The binder covered a patch of the Bacillota phage portal protein where a loop bearing methionine and threonine lay among charged helical residues, with a strand nearby offering arginine and isoleucine.

Target sequence: MSKLSLFLKKNKKQRENVKYAATKSLCDENGNPLEWTIKPLTTAESEDIRESCTREIPMQGKPNVFRTTFDNRKYIAKLIASSVVEPNLYDKELQDSYGVMTPEELIVQMIDDPNEYNNFVDFITNNIGNSNINEEIEEAKN

Starting minibinder, 79 residues: SGEEEKAKRILELLQKAKEKAEEYGFKDEAEDIEMAMDHVKEGKGTAERVKRFANNHIDKDIEDLKEIKEEIIKEAEKN

Backbone model:
Amino acid sequence: MSKLSLFLKKNKKQRENVKYAATKSLCDENGNPLEWTIKPLTTAESEDIRESCTREIPMQGKPNVFRTTFDNRKYIAKLIASSVVEPNLYDKELQDSYGVMTPEELIVQMIDDPNEYNNFVDFITNNIGNSNINEEIEEAKN
Amino acid sequence: SGEEEKAKRILELLQKAKEKAEEYGFKDEAEDIEMAMDHVKEGKGTAERVKRFANNHIDKDIEDLKEIKEEIIKEAEKN
């Protein structure tokens, strides 16, 4: 088997969904925080979301010159909304109970503690990405 | 009723915003607007909900969309 063949898609490991308790304010009958089911986003999915939050608009007074704007808060909210498999953030009864009309608004209302929201954002961005691969390789060499 | 006429005007503005978003290729924004329209059609478009949606989901940098966003918020605030 050539070294190149090890890079083929059939040899690529699949990532599995994970469980995460996003807020202590939503609990089961025993008082344990409910776990959300989170799917890892692919690079293509993440880049599509990033592009959807990027706009090119004409500069004032310079119609052939464009500036890029990026809505980072919308990007983060859409990343989370796309990652969450359970609960169903599109469920209308759930959205109505929080007085919102979209999954992104729902996330902010369900996780209304800023520290819990920021921890969830870190989990989504760090655990999906796994930023420490090369550090693990360097440790194995030693 | 007055509430039904307000909802109809809001739906017309949301439809206009959706069409503009589609023209600019903002597919995700257009889908969000469709979701909001569904809630308004069901009588769930209270002023607070409509204003929150418009501020969170309708583009503030593209002039056409910004104008429609402001009209939606103004319409939602009418008595």

All structures and outcomes here were computed, with a prediction rather than an experiment deciding each comparison. Each mutant of the binder was made from the current lead, initially the starting design, and judged against it.

## Mutant 1

H39->L + N56->R came out far behind in the prediction. In binder helix 2, H39 had touched target K92 and M101 and hydrogen-bonded to Q95 and D96, while N56, in helix 3, had bonded to target E105. Leucine cannot supply such side-chain bonds, but the mutant could not be placed reliably, leaving the cause open.

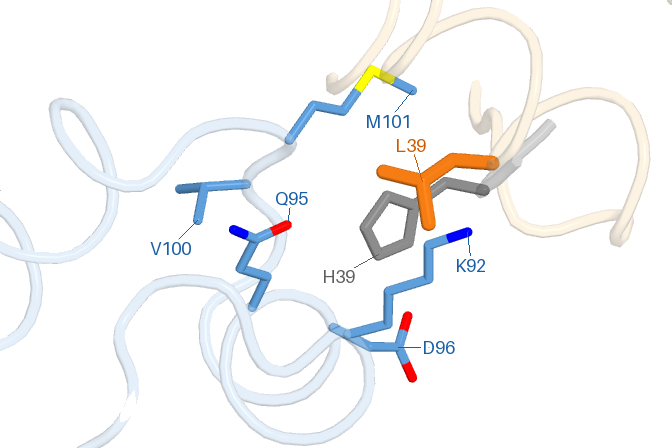
H39->L, with the old side chain gray, the new one orange, and target residues including K92, Q95 and D96 blue. In every panel, a dashed line is a polar contact in that particular model; only those that persist from model to model count as bonds in the text.

## Mutant 2

With H39->Y + E42->D, predicted affinity fell steeply. Tyrosine may have been too large for the histidine's place beside target Q95, and shortening binder E42 may have strained its salt bridge to target K92. No dependable complex emerged to check either idea.

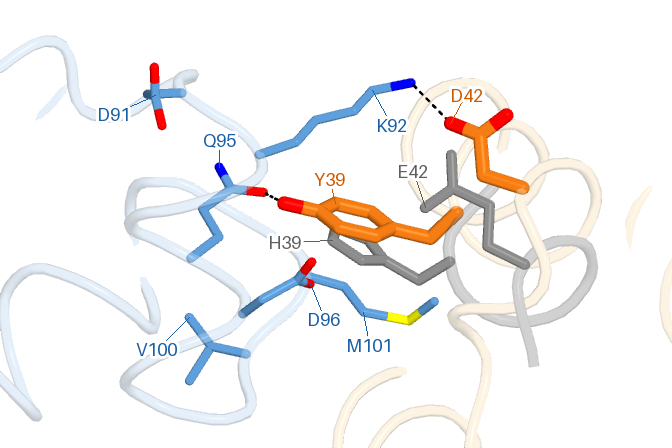
H39->Y + E42->D near target K92, Q95, D96 and M101.

## Mutant 3

Predicted binding was much weaker for R52->Y + D61->N. From helix 3, binder R52 had hydrogen-bonded to the backbone of target G99 and lain against E105; the binder's loop residue D61 had touched target I57. Tyrosine lacks arginine's charge and flexible reach, a plausible cost, although the new contacts were unresolved.

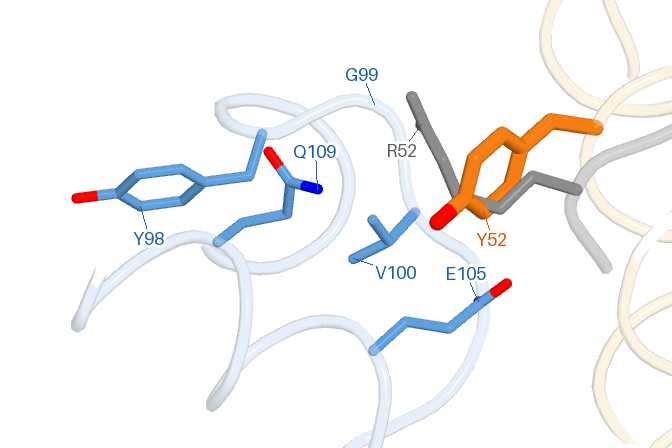
R52->Y near target G99, V100 and E105.

## Mutant 4

A36->Q + D61->V was predicted to be strongly deleterious. Binder A36, in helix 2, had rested against target M101, and binder D61 against target I57. Glutamine might have crowded the methionine, but without a trustworthy placement neither mutation could be singled out.

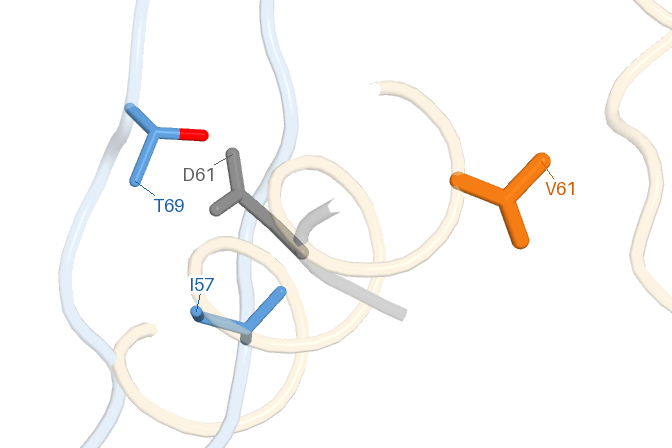
D61->V, overlaid on the earlier design's pose, near target I57 and T69.

## Mutant 5

For G45->K + R49->K, predicted affinity was far lower. Binder G45, in a loop, had only grazed target M101, whereas R49 in helix 3 had formed a salt bridge with target D96 and contacted G99 and M101. The mutant's position was uncertain. Lysine kept the charge at 49, so arginine's shape or glycine's compactness and flexibility may have mattered.

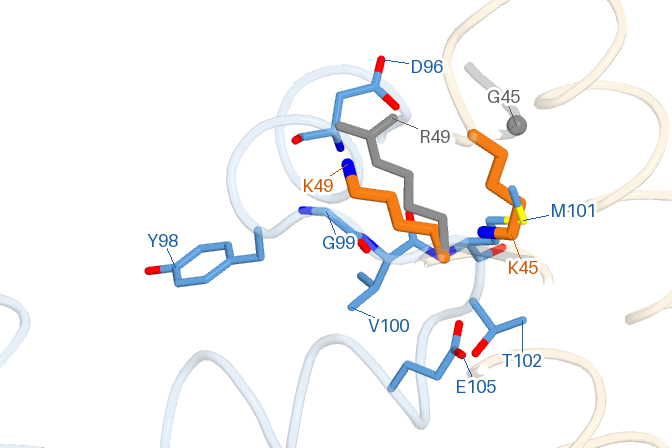
G45->K + R49->K, overlaid on the earlier pose, near target D96, G99 and M101.

## Mutant 6

I62->P + K74->E came out ahead in the prediction and became the current lead. Proline kept the binder loop's contact with target I57, while binder position 74, in helix 4, had no consistent target partner before or after. Binder Y24 gained contact with target P58, and binder F26 with target I57, although binder D59 now approached the like-charged target D71. Proline may have stiffened the loop helpfully, but the two mutations were never separated.

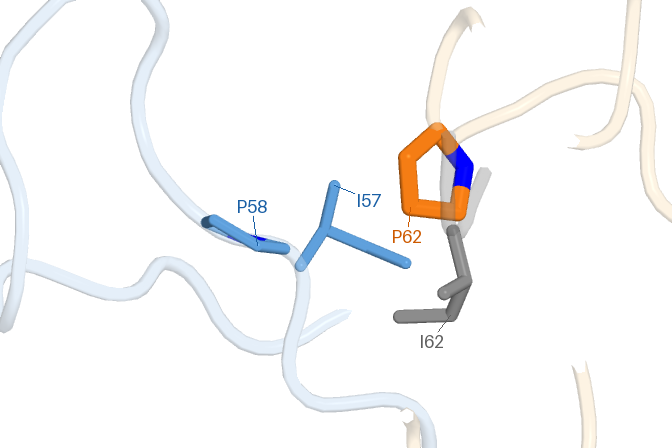
I62->P beside target I57 and P58.

## Mutant 7

After F26->I + H39->L, predicted binding was weaker. At binder loop position 26, isoleucine still touched target R55 but no longer I57. Leucine preserved packing against target K92 and M101 but lost the hydrogen bond to Q95. Binder E29 also switched its salt bridge from target R55 to target K74, and binder H57 lost its bond to target T102. The retained packing apparently could not offset these losses.

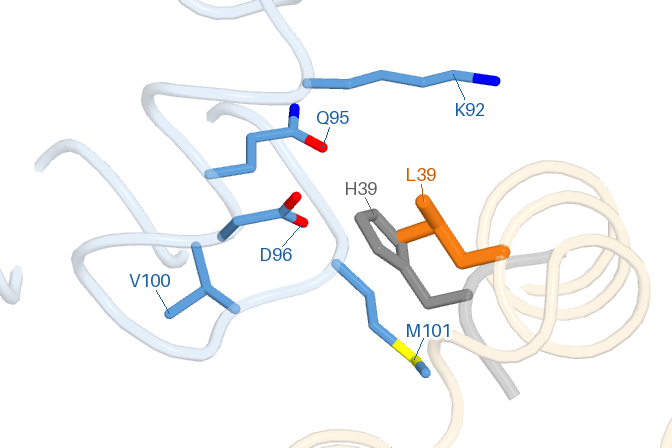
H39->L near target K92, Q95 and M101.

## Mutant 8

F26->Y + E42->H lowered predicted affinity sharply. Binder F26 had lain against target R55 and I57, and binder E42 had paired with target K92. No credible bound arrangement was found; losing the negative charge or accommodating a new hydroxyl could each have contributed.

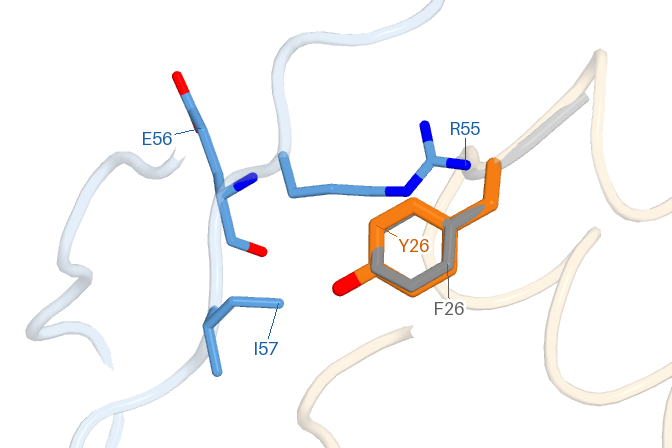
F26->Y, overlaid on the earlier pose, beside target R55, E56 and I57.

## Mutant 9

The prediction put K44->V + F53->Y far behind. Binder K44 had reached from a loop to pair with target D96, which valine cannot do. Binder F53, in helix 3, had sat against target T102, with a backbone hydrogen bond to E105. Whether tyrosine fitted there was unclear, since the mutant had no reliable placement.

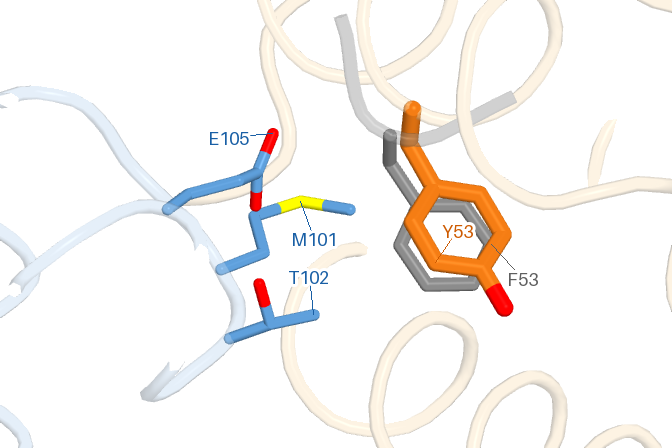
F53->Y near target M101, T102 and E105.

## Mutant 10

With M35->N + H57->V, predicted binding was far weaker. Binder M35, in helix 2, had nestled against target Y90 and P103, whereas asparagine found no lasting partner. Binder H57, in helix 3, had hydrogen-bonded to target T102 and touched E104 and E105; valine kept only the E105 contact, adding a backbone bond to target K74. Both smaller side chains probably left the surface less well filled.

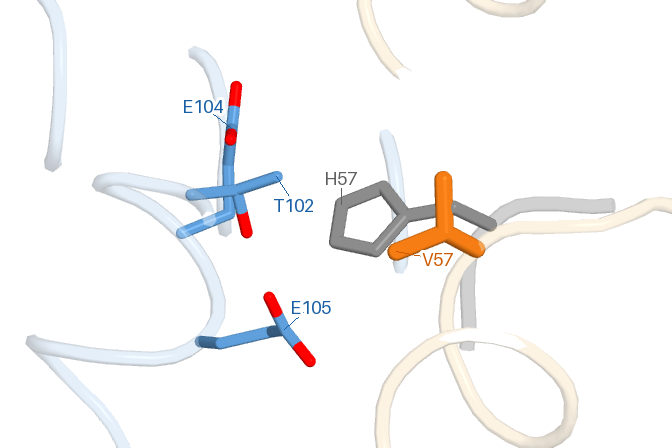
H57->V beside target T102, E104 and E105.

## Mutant 11

A36->S + D38->N was predicted to be highly deleterious. These binder helix 2 residues had merely brushed target M101 and K92, respectively, and the mutant could not be positioned with confidence. The contacts did not explain so large a loss.

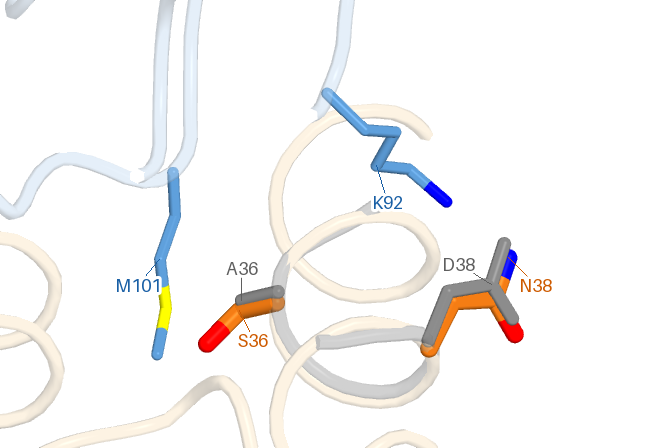
A36->S + D38->N, overlaid on the earlier pose, near target K92 and M101.

## Mutant 12

Predicted affinity fell greatly with H39->F + R52->K. Phenylalanine offered a ring but could not reproduce the hydrogen bond from binder H39 to target Q95. Lysine kept the charge of binder R52 but might have missed the backbone of target G99. Both explanations remained tentative without a well-defined complex.

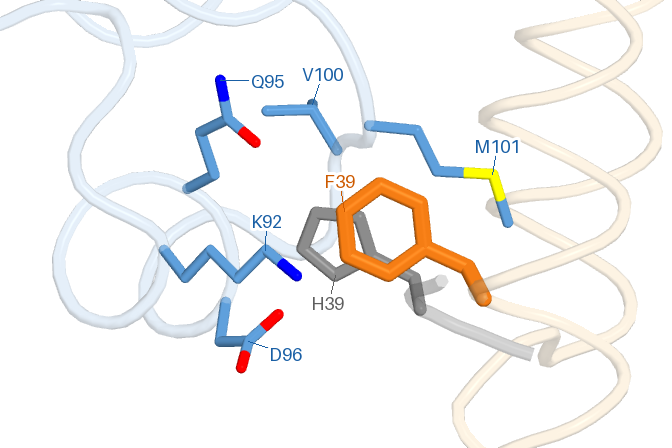
H39->F near target K92, Q95 and M101.

## Mutant 13

A36->S + D59->N finished far behind in the prediction. The binder's loop residue D59 had paired with target R55 while lying near target D71, so a neutral amide would remove attraction as well as repulsion. Binder A36 had scarcely met target M101, yet neither mutant carrying serine there could be placed reliably, so serine also remained suspect.

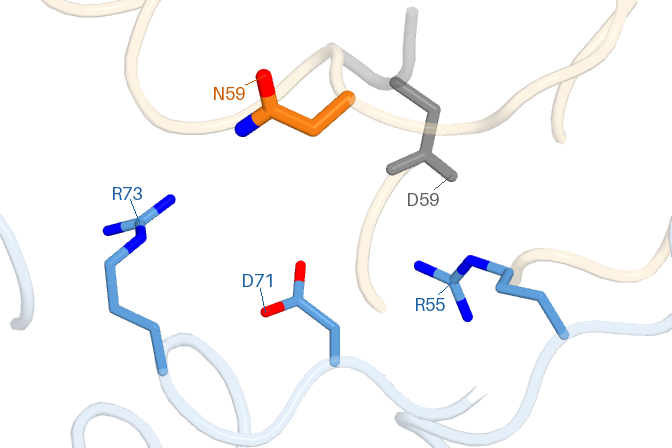
D59->N, overlaid on the earlier pose, near target R55, D71 and R73.

## Mutant 14

For N56->K + D61->V, predicted affinity was much lower. Lysine made fuller contact with target E105 than asparagine had, but valine exchanged the salt bridge between binder D61 and target R67 for packing against I57. Binder Y24 and P62 also lost their contacts with target P58 and I57, respectively. Losses around the strand may have outweighed any gain from lysine.

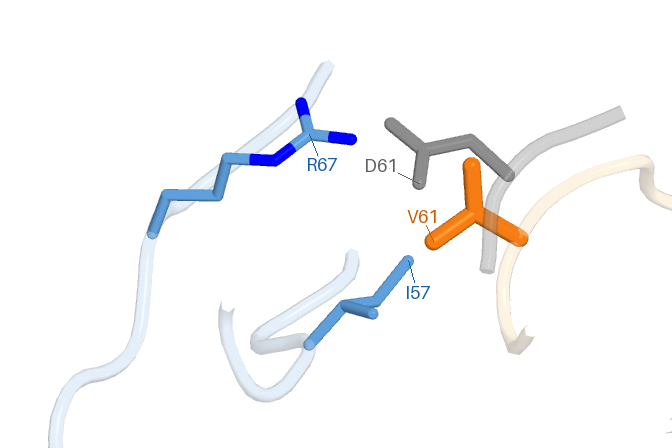
D61->V near target I57 and R67.

## Mutant 15

D28->S + E29->D was predicted to be roughly neutral, and the current lead stayed. In binder helix 2, serine preserved the contact with target S52, while the shorter acid at 29 kept the salt bridge to target R55 and added one to target K74. Keeping the existing partners probably explained the tolerance.

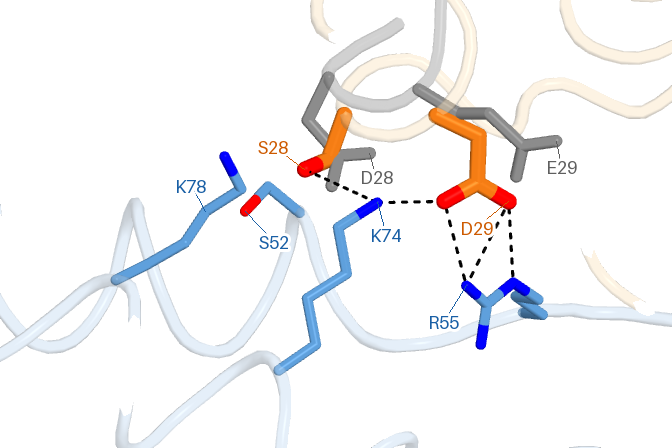
D28->S + E29->D near target S52, R55, K74 and K78.

## Mutant 16

R49->S + D59->Y made predicted binding much weaker. Binder R49 had paired with target D96 and hydrogen-bonded to the V100 backbone, and binder D59 had paired with target R55. Neither replacement can form a salt bridge, which may be why no convincing complex appeared.

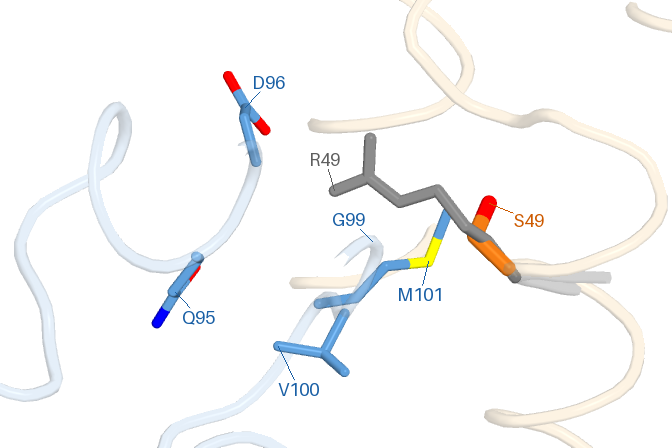
R49->S near target D96, G99, V100 and M101.

## Mutant 17

With K8->E + D32->K, predicted affinity rose, and this mutant became the current lead. Binder D32, in helix 2, had paired with target K78 but sat close to the like-charged E104. Lysine instead formed a salt bridge with target E104 and touched T102, while binder D28 took over the pairing with target K78, itself nearing E104. Better charge matching was a likely reason, although binder position 8, in helix 1 and without stable target contacts in either form, could have contributed indirectly.

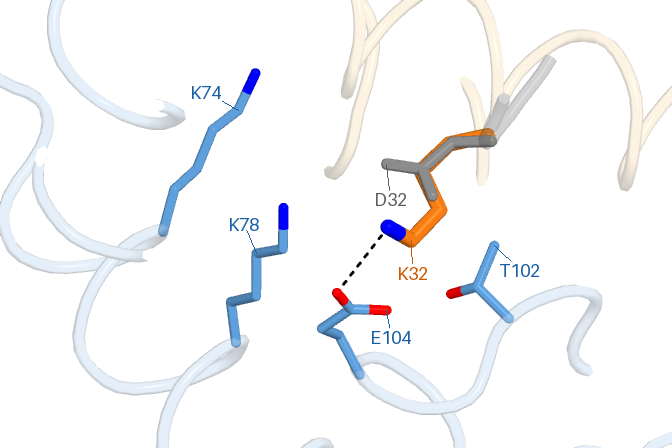
D32->K near target K78, T102 and E104.

## Mutant 18

G45->E + R52->L came out far behind in the prediction. Leucine could not replace the hydrogen bond from binder R52 to the target G99 backbone, or its positive charge beside E105. Glutamate may also have disturbed the binder loop near target M101, but the mutant's contacts could not be established.

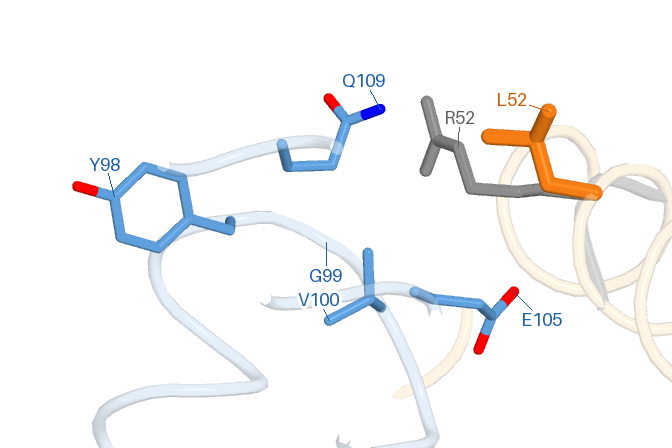
R52->L, overlaid on the earlier pose, near target G99 and E105.

## Mutant 19

K32->D + H57->F was predicted to be strongly deleterious. Aspartate regained target K78 at the expense of binder D28 and again faced the negative charge of target E104. Phenylalanine lay against target K74, E104 and E105 but lacked histidine's hydrogen bond to T102. Either the charge mismatch or the missing bond could have driven the loss.

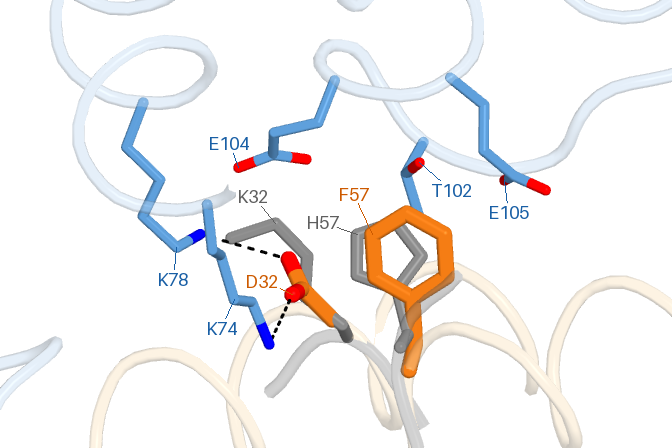
K32->D + H57->F near target K78, T102, E104 and E105.

## What the predictions favored

The best design was mutant 17, carrying K8->E + D32->K + I62->P + K74->E, with predicted binding far stronger than at the start.

Final sequence: SGEEEKAERILELLQKAKEKAEEYGFKDEAEKIEMAMDHVKEGKGTAERVKRFANNHIDKDPEDLKEIKEEIIEEAEKN

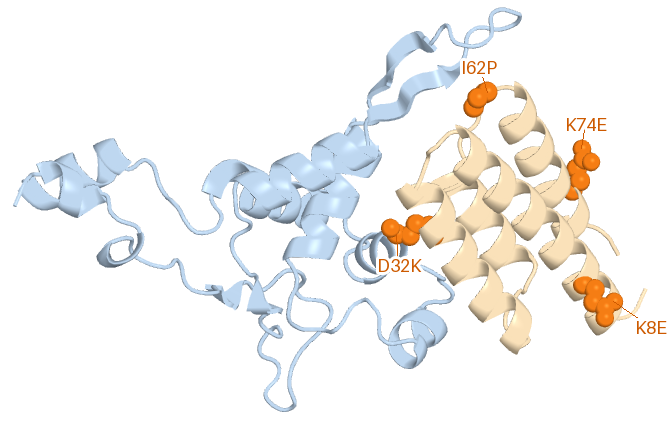
The final complex, with the target pale blue, the binder pale orange and side chains that differ from the start as orange spheres.

Because mutations came in pairs, preferences at single positions were inferences. Around the target's M101 loop, the predictions favored side chains that both packed and hydrogen-bonded: binder H39 and H57 for target Q95 and T102, and binder R49 and R52 for the backbone of target V100 and G99. Binder F26, M35 and F53 supplied nonpolar packing, and binder P62 sat against target I57.

Around this core, they favored complementary charges: lysine at binder 32 facing target E104, binder K44 and R49 facing target D96, and acids at binder 29 and 59 for target R55, at 42 for target K92 and at 61 for target R67. Binder positions 28 and 29 tolerated smaller polar residues when tested, before position 32 changed. The changes to avoid, by these predictions, were replacing the core histidines or arginines, even with similar residues, removing the charges at binder 42, 44, 59 or 61, and enlarging binder A36 or G45.